# Binder notes: the proline-centered site on *Seleniivibrio* methylated-DNA–protein-cysteine S-methyltransferase

A proline stood in the middle of this site, and three hydrophobic side chains of the starting binder rested against it. The target was methylated-DNA–[protein]-cysteine S-methyltransferase from *Seleniivibrio*, a DNA repair enzyme that takes alkyl groups from damaged bases onto one of its own cysteines. The binder was a 63-residue minibinder with two helices and a C-terminal tail.

Target sequence: MQFWDSVRCSAGYDLFITFDEDRVYDIASSRPDTLAKKPLAERFLYMAEYLKDCSKQPMLIEALDDLDFSWTTPFSLSVYRALALIPFGVTVTYGELAQLAGHPDAFRAVGTAMSKNRFLIIVPCHRVLAAGGKIGGFSSGLDMKRALLKAEGHNEF

Starting binder sequence: MKKEEVFKIILKEYKKTRKEVKKEIKGLKGKEKRKVYRKASYELQKAIIKILKKSKDFKIVDR

Predicted structure:
């Protein structure tokens, strides 16, 4: 049975974490209406600490084992795993991410994977930019993407 | 150093760290397992930042 809890990130947005005793299923900007609220399980508290302020702790290698990726294709999983390696304060383009993921000619398909990301911040799709320094899209809205990038020292957006 | 080479090195460091962690966590539970993961995460982050700094093509915001 899945539940939700929430944390407020340093960029000023509430993040809604969907979980059960085994996995985290979603980290989103909108509250799940169909689930009961429950305090986040102790085993996932490290994830909440990172979500609150990702500048204060390292990238979460254990998080990839705690996230449910059963909904992904092999391609999109490779993209999410590669993206999780991009640290706080660093950005990449869609094409660069495609290269990192082992699919150097698939930048458009990377954009599709970004739009389907279920794990805000942990899989840091806000760090992926369009070519020429352009902000690109963001499934939770460009205001949030700008705020996350600003919190990471990118004030040009 | 070229971006492609940087990405290859980063991926190699990640895979190495994952292998080491899988060996270390065998038979561990709870707090002990998390301690291994945290140490590995700090070490991997340091390695990735160091690799990225070898290329002038990445904007890195230092803390």
């Amino acid at each position: 049975m899945q539940f939700w809890d929430s944390v407020r990130c340093s960029a000023g947005y509430d993040l809604f974490i969907t979980f059960d005793e085994d996995r985290v299923y979603d980290i989103a900007s909108s509250r799940p209406d169909t689930l009961a609220k429950k305090p986040l399980a102790e085993r996932f508290l490290y994830m909440a600490e990172y979500l609150k302020d990702c500048s204060k702790q390292p990238m979460l290698i254990e998080a990839l084992d705690d996230l449910d990726f059963s909904w992904t294709t092999p391609f999109s999983l490779s993209v999410y795993r590669a993206l999780a390696l991009i640290p706080f304060g660093v950005t990449v383009t869609y094409g660069e991410l495609a290269q990192l993921a082992g699919h150097p000619d698939a930048f458009r398909a990377v954009g599709t994977a970004m739009s389907k990301n279920r794990f805000l911040i942990i899989v840091p799709c806000h760090r992926v930019l369009a070519a020429g320094g352009k902000i690109g899209g963001f499934s939770s809205g460009l205001d949030m993407k700008r705020a996350l990038l600003k919190a990471e020292g990118h004030n040009e957006f | 150093m070229k971006k492609e080479e940087v990405f290859k090195i980063i991926l190699k460091e990640y895979k190495k760290t994952r292998k080491e962690v899988k060996k270390e966590i065998k038979g561990l539970k709870g707090k002990e397992k998390r301690k291994v993961y945290r140490k590995a995460s700090y070490e991997l982050q340091k390695a990735i930042i160091k690799i990225l700094k070898k290329s002038k093509d990445f904007k890195i915001v230092d803390r």

The proline was the target's Pro87, touched by the binder's Ile48, Ile49 and Leu52 from helix 2. Around it lay the target's Pro58–Ile61 loop, facing helix 2, and an acidic and hydrophobic face with Glu96, Leu100 and Leu85, facing helix 1. The binder's tail ran past the target's Gly89 and Gly153. Structures and binding verdicts alike were computed, the verdicts from a modeled score of the interface, and nothing was measured.

## The Gly89–Gly153 surface and the binder's tail

The first design carried Leu44Ala in helix 2 and Val61Glu in the tail. The modeled complex suggested that this pair, versus the starting binder, greatly loosened binding to the target. Val61 had packed on the target's Gly89 and Gly153, while Leu44 only grazed its Ile61. The variant could not be placed with confidence, so its new contacts are unknown. A charged glutamate probably suited Val61's packed spot poorly, but the smaller Ala44 may have contributed. The starting binder remained the working design.

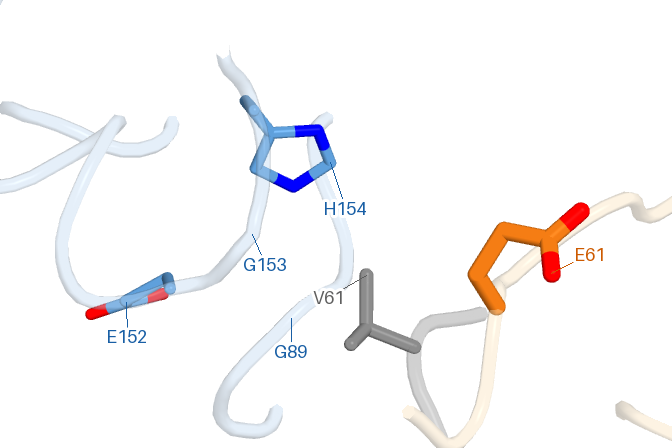
Val61Glu laid onto the earlier design's pose, with the old side chain gray, the new one orange and the target's Gly89, Glu152, Gly153 and His154 blue. Each close-up shows one of several predicted models, with close polar atoms joined by dashes; some don't hold up in repeat predictions, and the text doesn't count them.

The next design combined Thr17Val in helix 1 with Arg63Ala in the tail. Once both were in place, the binder was predicted to bind about as before, and the working design stayed unchanged. Thr17 had packed on the target's Ile61, and Val17 made only slight contact there. Arg63 had packed on the target's Ser55 and Phe88; Ala63 kept a trace of the first and lost the second. These contacts apparently carried little weight in this pose.

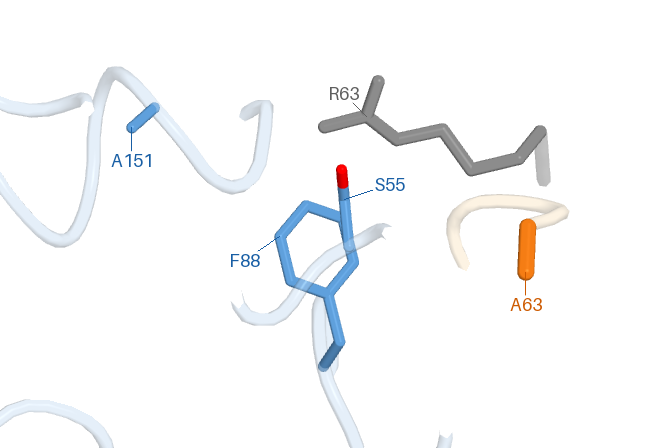
Arg63Ala beside the target's Ser55, Phe88 and Ala151.

## Helix 1 across Ile61, Leu85 and Glu96

Tyr14Val in helix 1 was tried with Gln45Met in helix 2. Of the two, the working design was the better predicted binder, and it was kept. Tyr14 had packed on the target's Ile61, Leu64 and Leu85, whereas Val14 reached only Leu85. Met45 packed on the target's Pro58 and Met59 but lost Gln45's hydrogen bond to the Met59 backbone. Arg18 also lost its salt bridge with the target's Asp65. The smaller valine may have left too much surface uncovered, though the pair was not separated.

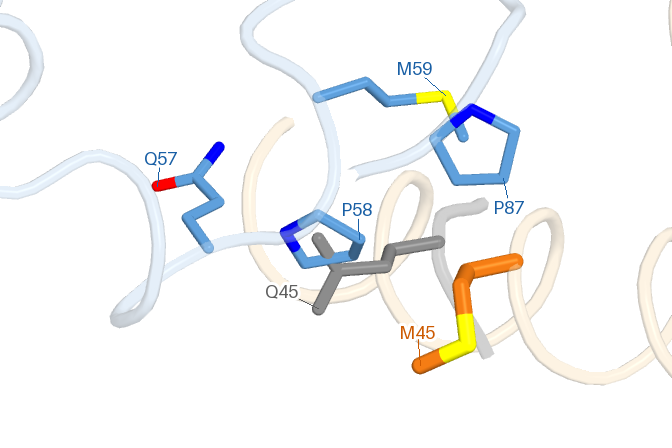
Gln45Met near the target's Gln57, Pro58, Met59 and Pro87.

The design after that placed two glutamates in helix 1, Phe7Glu and Arg18Glu. The consequence, by prediction, was worse binding, and the working design stood. Phe7 had packed on the target's Glu96 and Leu100; Glu7 kept Leu100 and gained a hydrogen bond to the Gly102 backbone. Arg18 had paired with the target's Asp65, so Glu18 set like charge beside it. Lys3 also lost its salt bridge with the target's Glu96. Added negative charge on this acidic face was the likely problem.

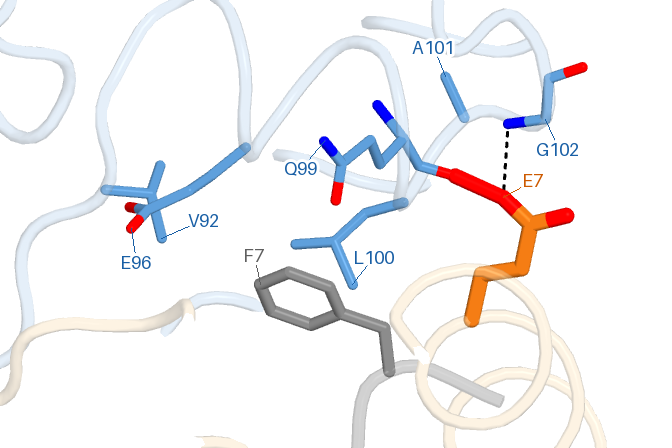
Phe7Glu facing the target's Val92, Glu96, Gln99, Leu100, Ala101 and Gly102.

## Helix 2 over the Pro58–Met59 loop

Tyr42Arg and Gln45Ile changed two neighbors in helix 2. Model output for the pair showed essentially unaltered binding, and neither was carried forward. Tyr42 had packed on the target's Pro58, but Arg42 found no lasting contact. Ile45 still packed on Pro58 without Gln45's hydrogen bond to the Met59 backbone. Val21 and Leu44 newly packed on the target's Ile61, and Ser41 on its Met59, which may have offset the losses.

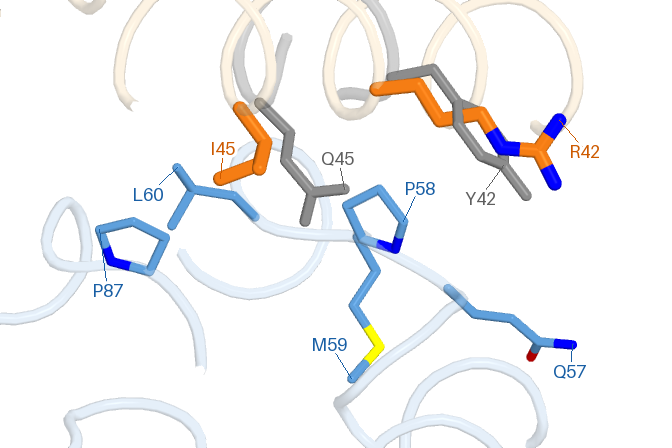
Gln45Ile and Tyr42Arg over the target's Gln57, Pro58, Met59, Leu60 and Pro87.

Next came Tyr42Met with Leu52Gln, one helical turn and more further along. With both, the complex seemed far more loosely bound in the model, so the working design was retained. Met42 kept its packing on the target's Pro58. Leu52 had packed on the target's Pro87 and Val90, while Gln52 made only slight contact with either. Polar glutamine probably suited that hydrophobic patch badly; Tyr42 had already been replaced at little predicted cost, though in other company.

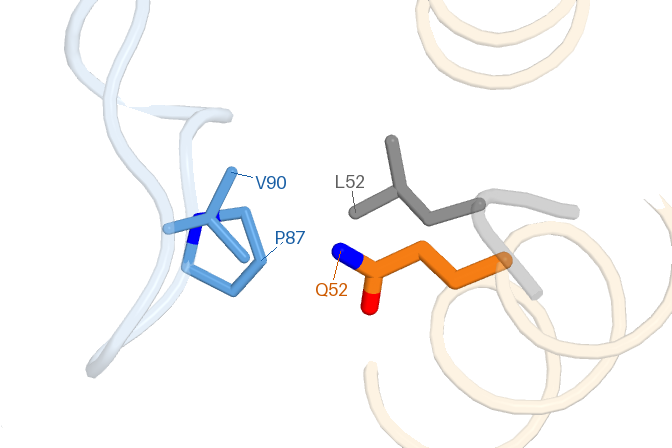
Leu52Gln against the target's Pro87 and Val90.

Arg34Gln and Gln45Ala, both in helix 2, followed. The modeled complex suggested that the two together left binding about the same, and the working design did not change. Arg34 had only brushed the target's Arg43, and Gln34 packed on its Tyr46. Ala45 kept contact with the target's Pro58 but gave up the hydrogen bond to the Met59 backbone. Leu11 gained packing on the target's Leu100 as Ile10 lost its Leu85 contact, so gains and losses may have balanced.

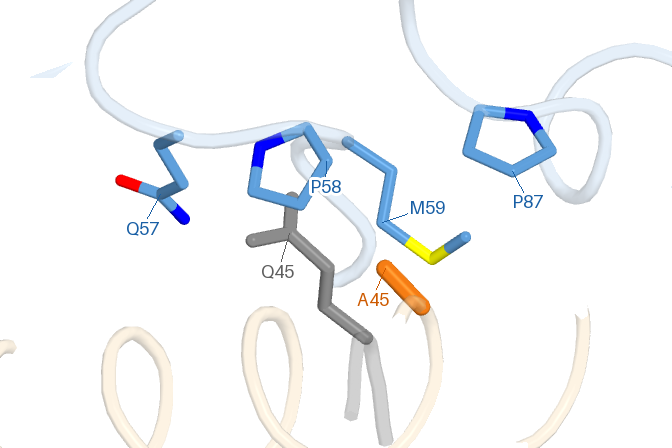
Gln45Ala near the target's Gln57, Pro58, Met59 and Pro87.

## The Pro87 patch

Ile48Met in helix 2 was paired with Ile60Gln in the tail. Once these were introduced, the binder was predicted to bind more loosely, and the working design was kept. Ile48 had packed on the target's Met59, Leu85 and Pro87; Met48 made only marginal contact with Leu85. Gln60, like Ile60, barely met the target's Gly89 and Val90, and Val61 lost its packing on Gly89. Methionine is also hydrophobic, so poorer fit rather than polarity may explain the change at 48.

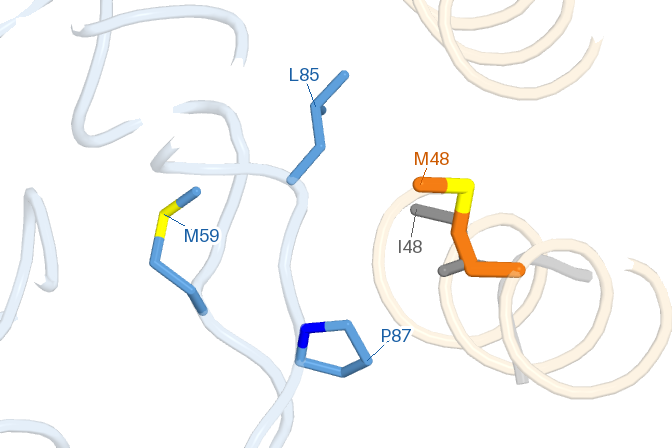
Ile48Met beside the target's Met59, Leu85 and Pro87.

## From the Met59 backbone to the Arg43 edge

Arg34Gly and Gln45Glu were then made together in helix 2. Of the two binders, the variant was predicted to be much the better, and it became the working design. Gly34 had no lasting target contact. Glu45 kept the hydrogen bond to the target's Met59 backbone and packed on Met59 and Pro87 instead of Pro58. Arg18 and Arg63 gained hydrogen bonds to the target's Ile61 and Cys54 backbones. Arg34Gln had removed the same charge without a predicted gain, so Glu45 may matter more, but the pair was not separated.

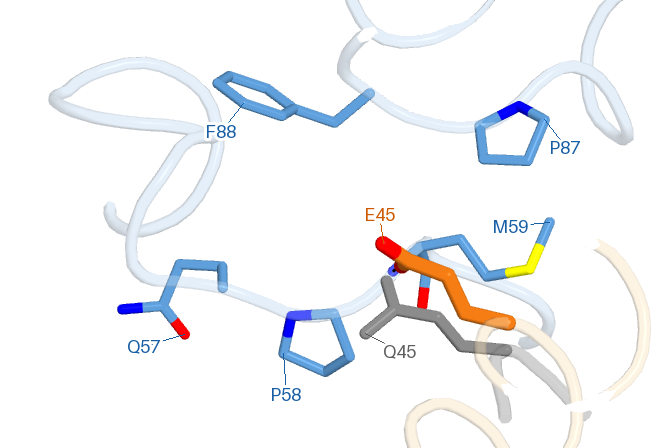
Gln45Glu among the target's Gln57, Pro58, Met59, Pro87 and Phe88.

On that new base, Gly30Leu and Arg38Lys were added in helix 2. Their predicted consequence was improved binding, and both were carried forward. Gly30 had touched nothing on the target, whereas Leu30 packed on its Glu42 and Arg43. Lys38 preserved Arg38's hydrogen bond to the target's Gln57 and its packing on Pro58. The added hydrophobic contact at 30 was the clearest difference, although the two changes arrived together.

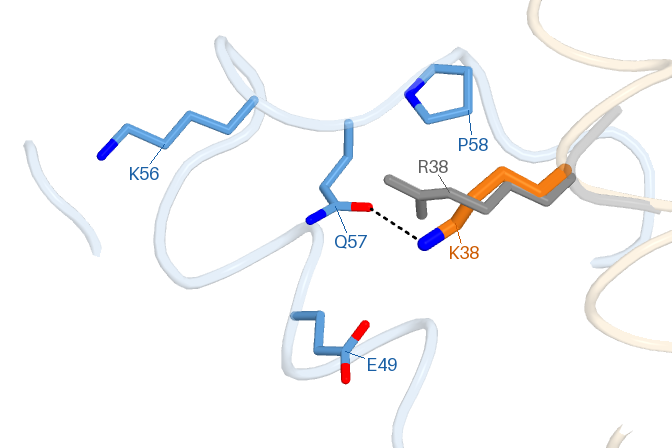
Arg38Lys near the target's Glu49, Lys56, Gln57 and Pro58.

## Between Pro87 and Glu156

Leu52Trp in helix 2 was combined with Lys59Leu in the tail. Model output for this design indicated severely impaired binding, and the working design stayed in place. Trp52 packed on the target's Ile86 and Pro87 but lost Leu52's contact with Val90. Lys59 had formed a salt bridge with the target's Glu156 and a backbone-to-backbone hydrogen bond with Thr91; Leu59 packed on His154 instead. Losing the charge pairing probably hurt, but Trp52 could share the blame.

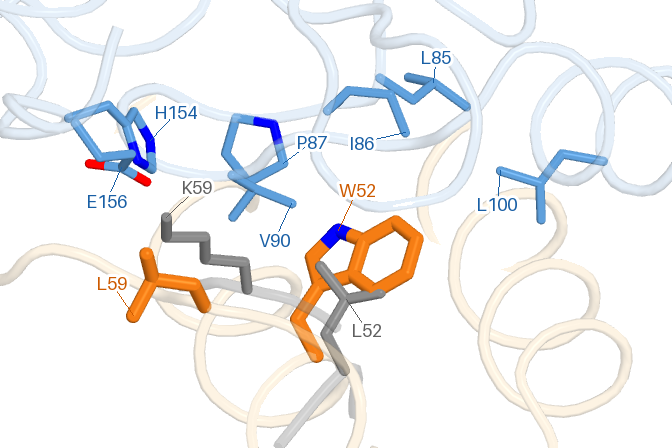
Lys59Leu and Leu52Trp with the target's Leu85, Ile86, Pro87, Val90, Leu100, His154 and Glu156.

## Leu85, Glu96 and helix 1

Glu4Ile and Tyr14Arg both altered helix 1. With them, the complex seemed much more loosely bound by prediction, and neither was kept. Ile4 packed on the target's Gln99, which Glu4 had only grazed, and Arg14 still packed on Leu85 as Tyr14 had. Leu30 lost the target's Glu42 and Lys38 lost Pro58. These contacts do not account for so large a drop; placing a charge against hydrophobic Leu85 is one possible reason.

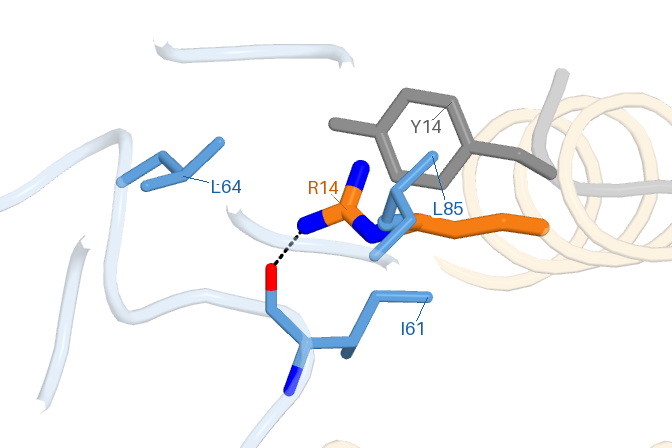
Tyr14Arg by the target's Ile61, Leu64 and Leu85.

Lys3Arg, Tyr37His and Ile48Phe formed a triple design across both helices. The modeled complex suggested that the three together loosened binding greatly, and the working design was retained. Arg3 kept the salt bridge with the target's Glu96 and added a hydrogen bond to the Thr91 backbone. His37 kept Glu62 but lost Ile61. Phe48 only grazed the target's Leu85, losing Ile48's packing on Met59 and Pro87. That poorer fit was a likely contributor, though three changes came at once.

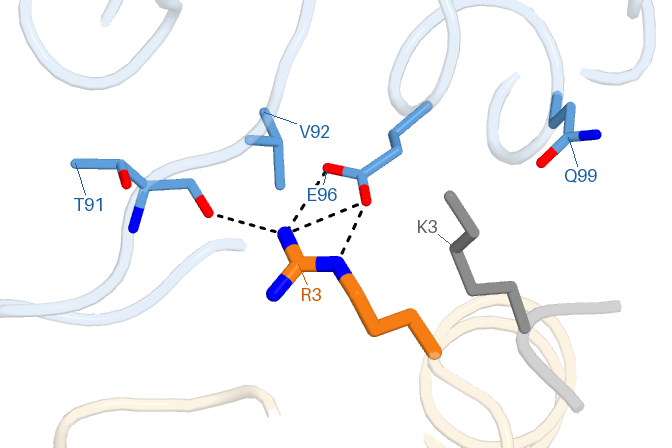
Lys3Arg facing the target's Thr91, Val92, Glu96 and Gln99.

## Ser41 and the tail's backbone contacts

The next design held Glu4Asp, Ser41Gly and Ile60Asn. Once all three were present, the binder was predicted to bind far more loosely, so none was carried forward. Asp4 made no lasting contact. Ser41 had packed on the target's Pro58 and Met59 and hydrogen-bonded to the Met59 backbone; Gly41 kept only faint contact. Asn60 lost Ile60's firm packing on the target's Val90. Glycine has no side chain to replace serine's hydrogen bond, a plausible part of the loss.

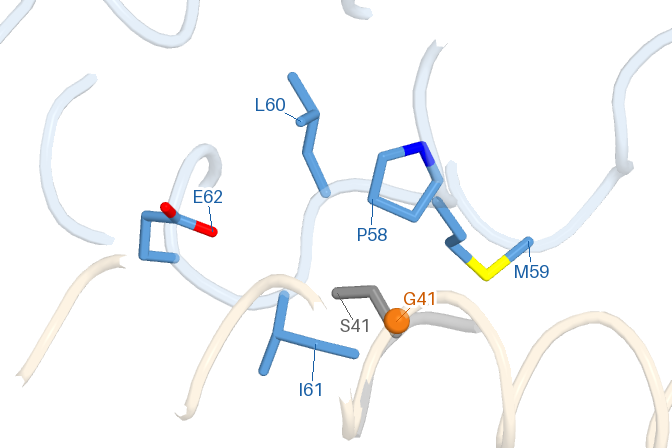
Ser41Gly beside the target's Pro58, Met59, Leu60, Ile61 and Glu62.

Ser41Asn was then tested with Arg63Thr. Of the two, the working design was predicted to be by far the better binder, and it was kept. Asn41 hydrogen-bonded to the target's Gln57 and Glu62 and to the Met59 and Ile61 backbones, more than Ser41 had managed. Arg63 had by now gained hydrogen bonds to the backbones of Cys54, Ser55 and Gln57; Thr63 lost them all, keeping only Phe88. That loss is the more plausible cause, but Asn41's larger size cannot be excluded.

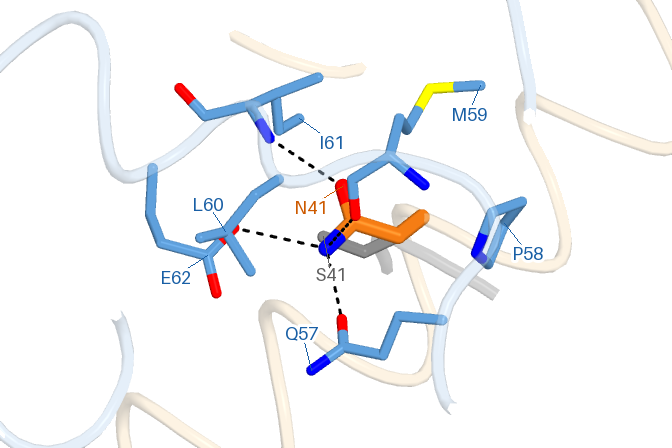
Ser41Asn near the target's Gln57, Pro58, Met59, Leu60, Ile61 and Glu62.

## The Leu100 backbone

Leu11His and Thr17Ile in helix 1 were joined by Ala40Gly in helix 2. The predicted consequence was better binding, and all three were adopted. Leu11 had packed on the target's Leu100; His11 kept that packing and added a hydrogen bond to the Leu100 backbone. Ile17 and Gly40, like the residues they replaced, barely met the target's Ile61. The new polar contact may explain the gain, though the trio was not separated.

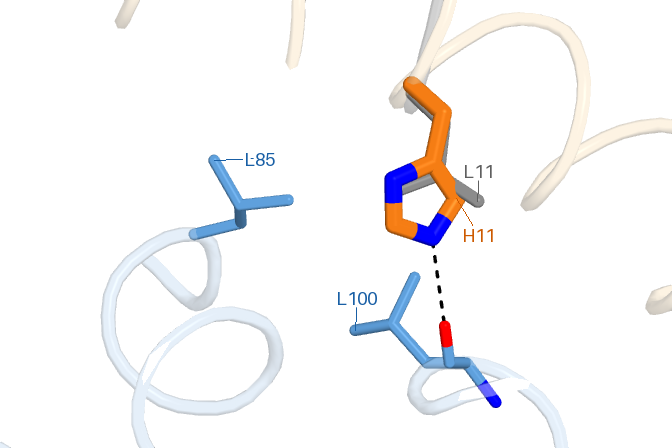
Leu11His with the target's Leu85 and Leu100.

This last variant was the best design overall, predicted to bind far more tightly than the start. It carried Leu11His, Thr17Ile, Gly30Leu, Arg34Gly, Arg38Lys, Ala40Gly and Gln45Glu.

Final binder sequence: MKKEEVFKIIHKEYKKIRKEVKKEIKGLKLKEKGKVYKKGSYELEKAIIKILKKSKDFKIVDR

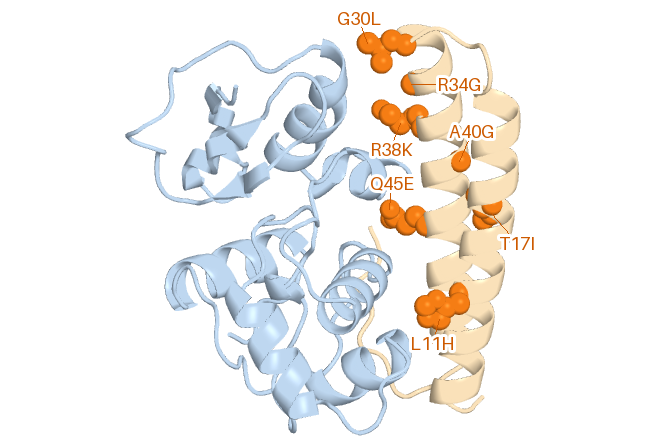
The whole final complex, with the target pale blue, the binder pale orange and the side chains that differ from the start shown as orange spheres.

## What this target wants from a binder

The predictions favored a hydrophobic core around the target's Pro87: isoleucine at binder positions 48 and 49, and leucine at 52. Methionine and phenylalanine at 48 both lost packing, and glutamine and tryptophan at 52 both appeared in weaker designs, always alongside other changes. Valine at 61 suited the glycine surface, where glutamate was a poor prospect.

Around that core, the predictions favored side chains that pack and hydrogen-bond together. Glutamate at 45 and histidine at 11 did so at the Met59 and Leu100 backbones, and serine at 41 was the best supported choice there. Position 45 also accepted isoleucine or alanine without clear predicted loss. Leucine at 30 made useful contact at the Glu42–Arg43 edge.

The target's acids called for positive partners: lysine at 3 for Glu96, arginine at 18 for Asp65 and lysine at 59 for Glu156. Arginine at 63 seemed to matter once it reached the Cys54–Gln57 backbone, but not before. Tyrosine at 14 looked preferable to valine or arginine, while 42 was more forgiving.

The main things to avoid were negative charge facing those acids, polar side chains on the Pro87–Val90 patch, and substitutions at 48 that give up its close packing. Because most changes were made in groups, these remain leanings of the model, not proven rules for single residues.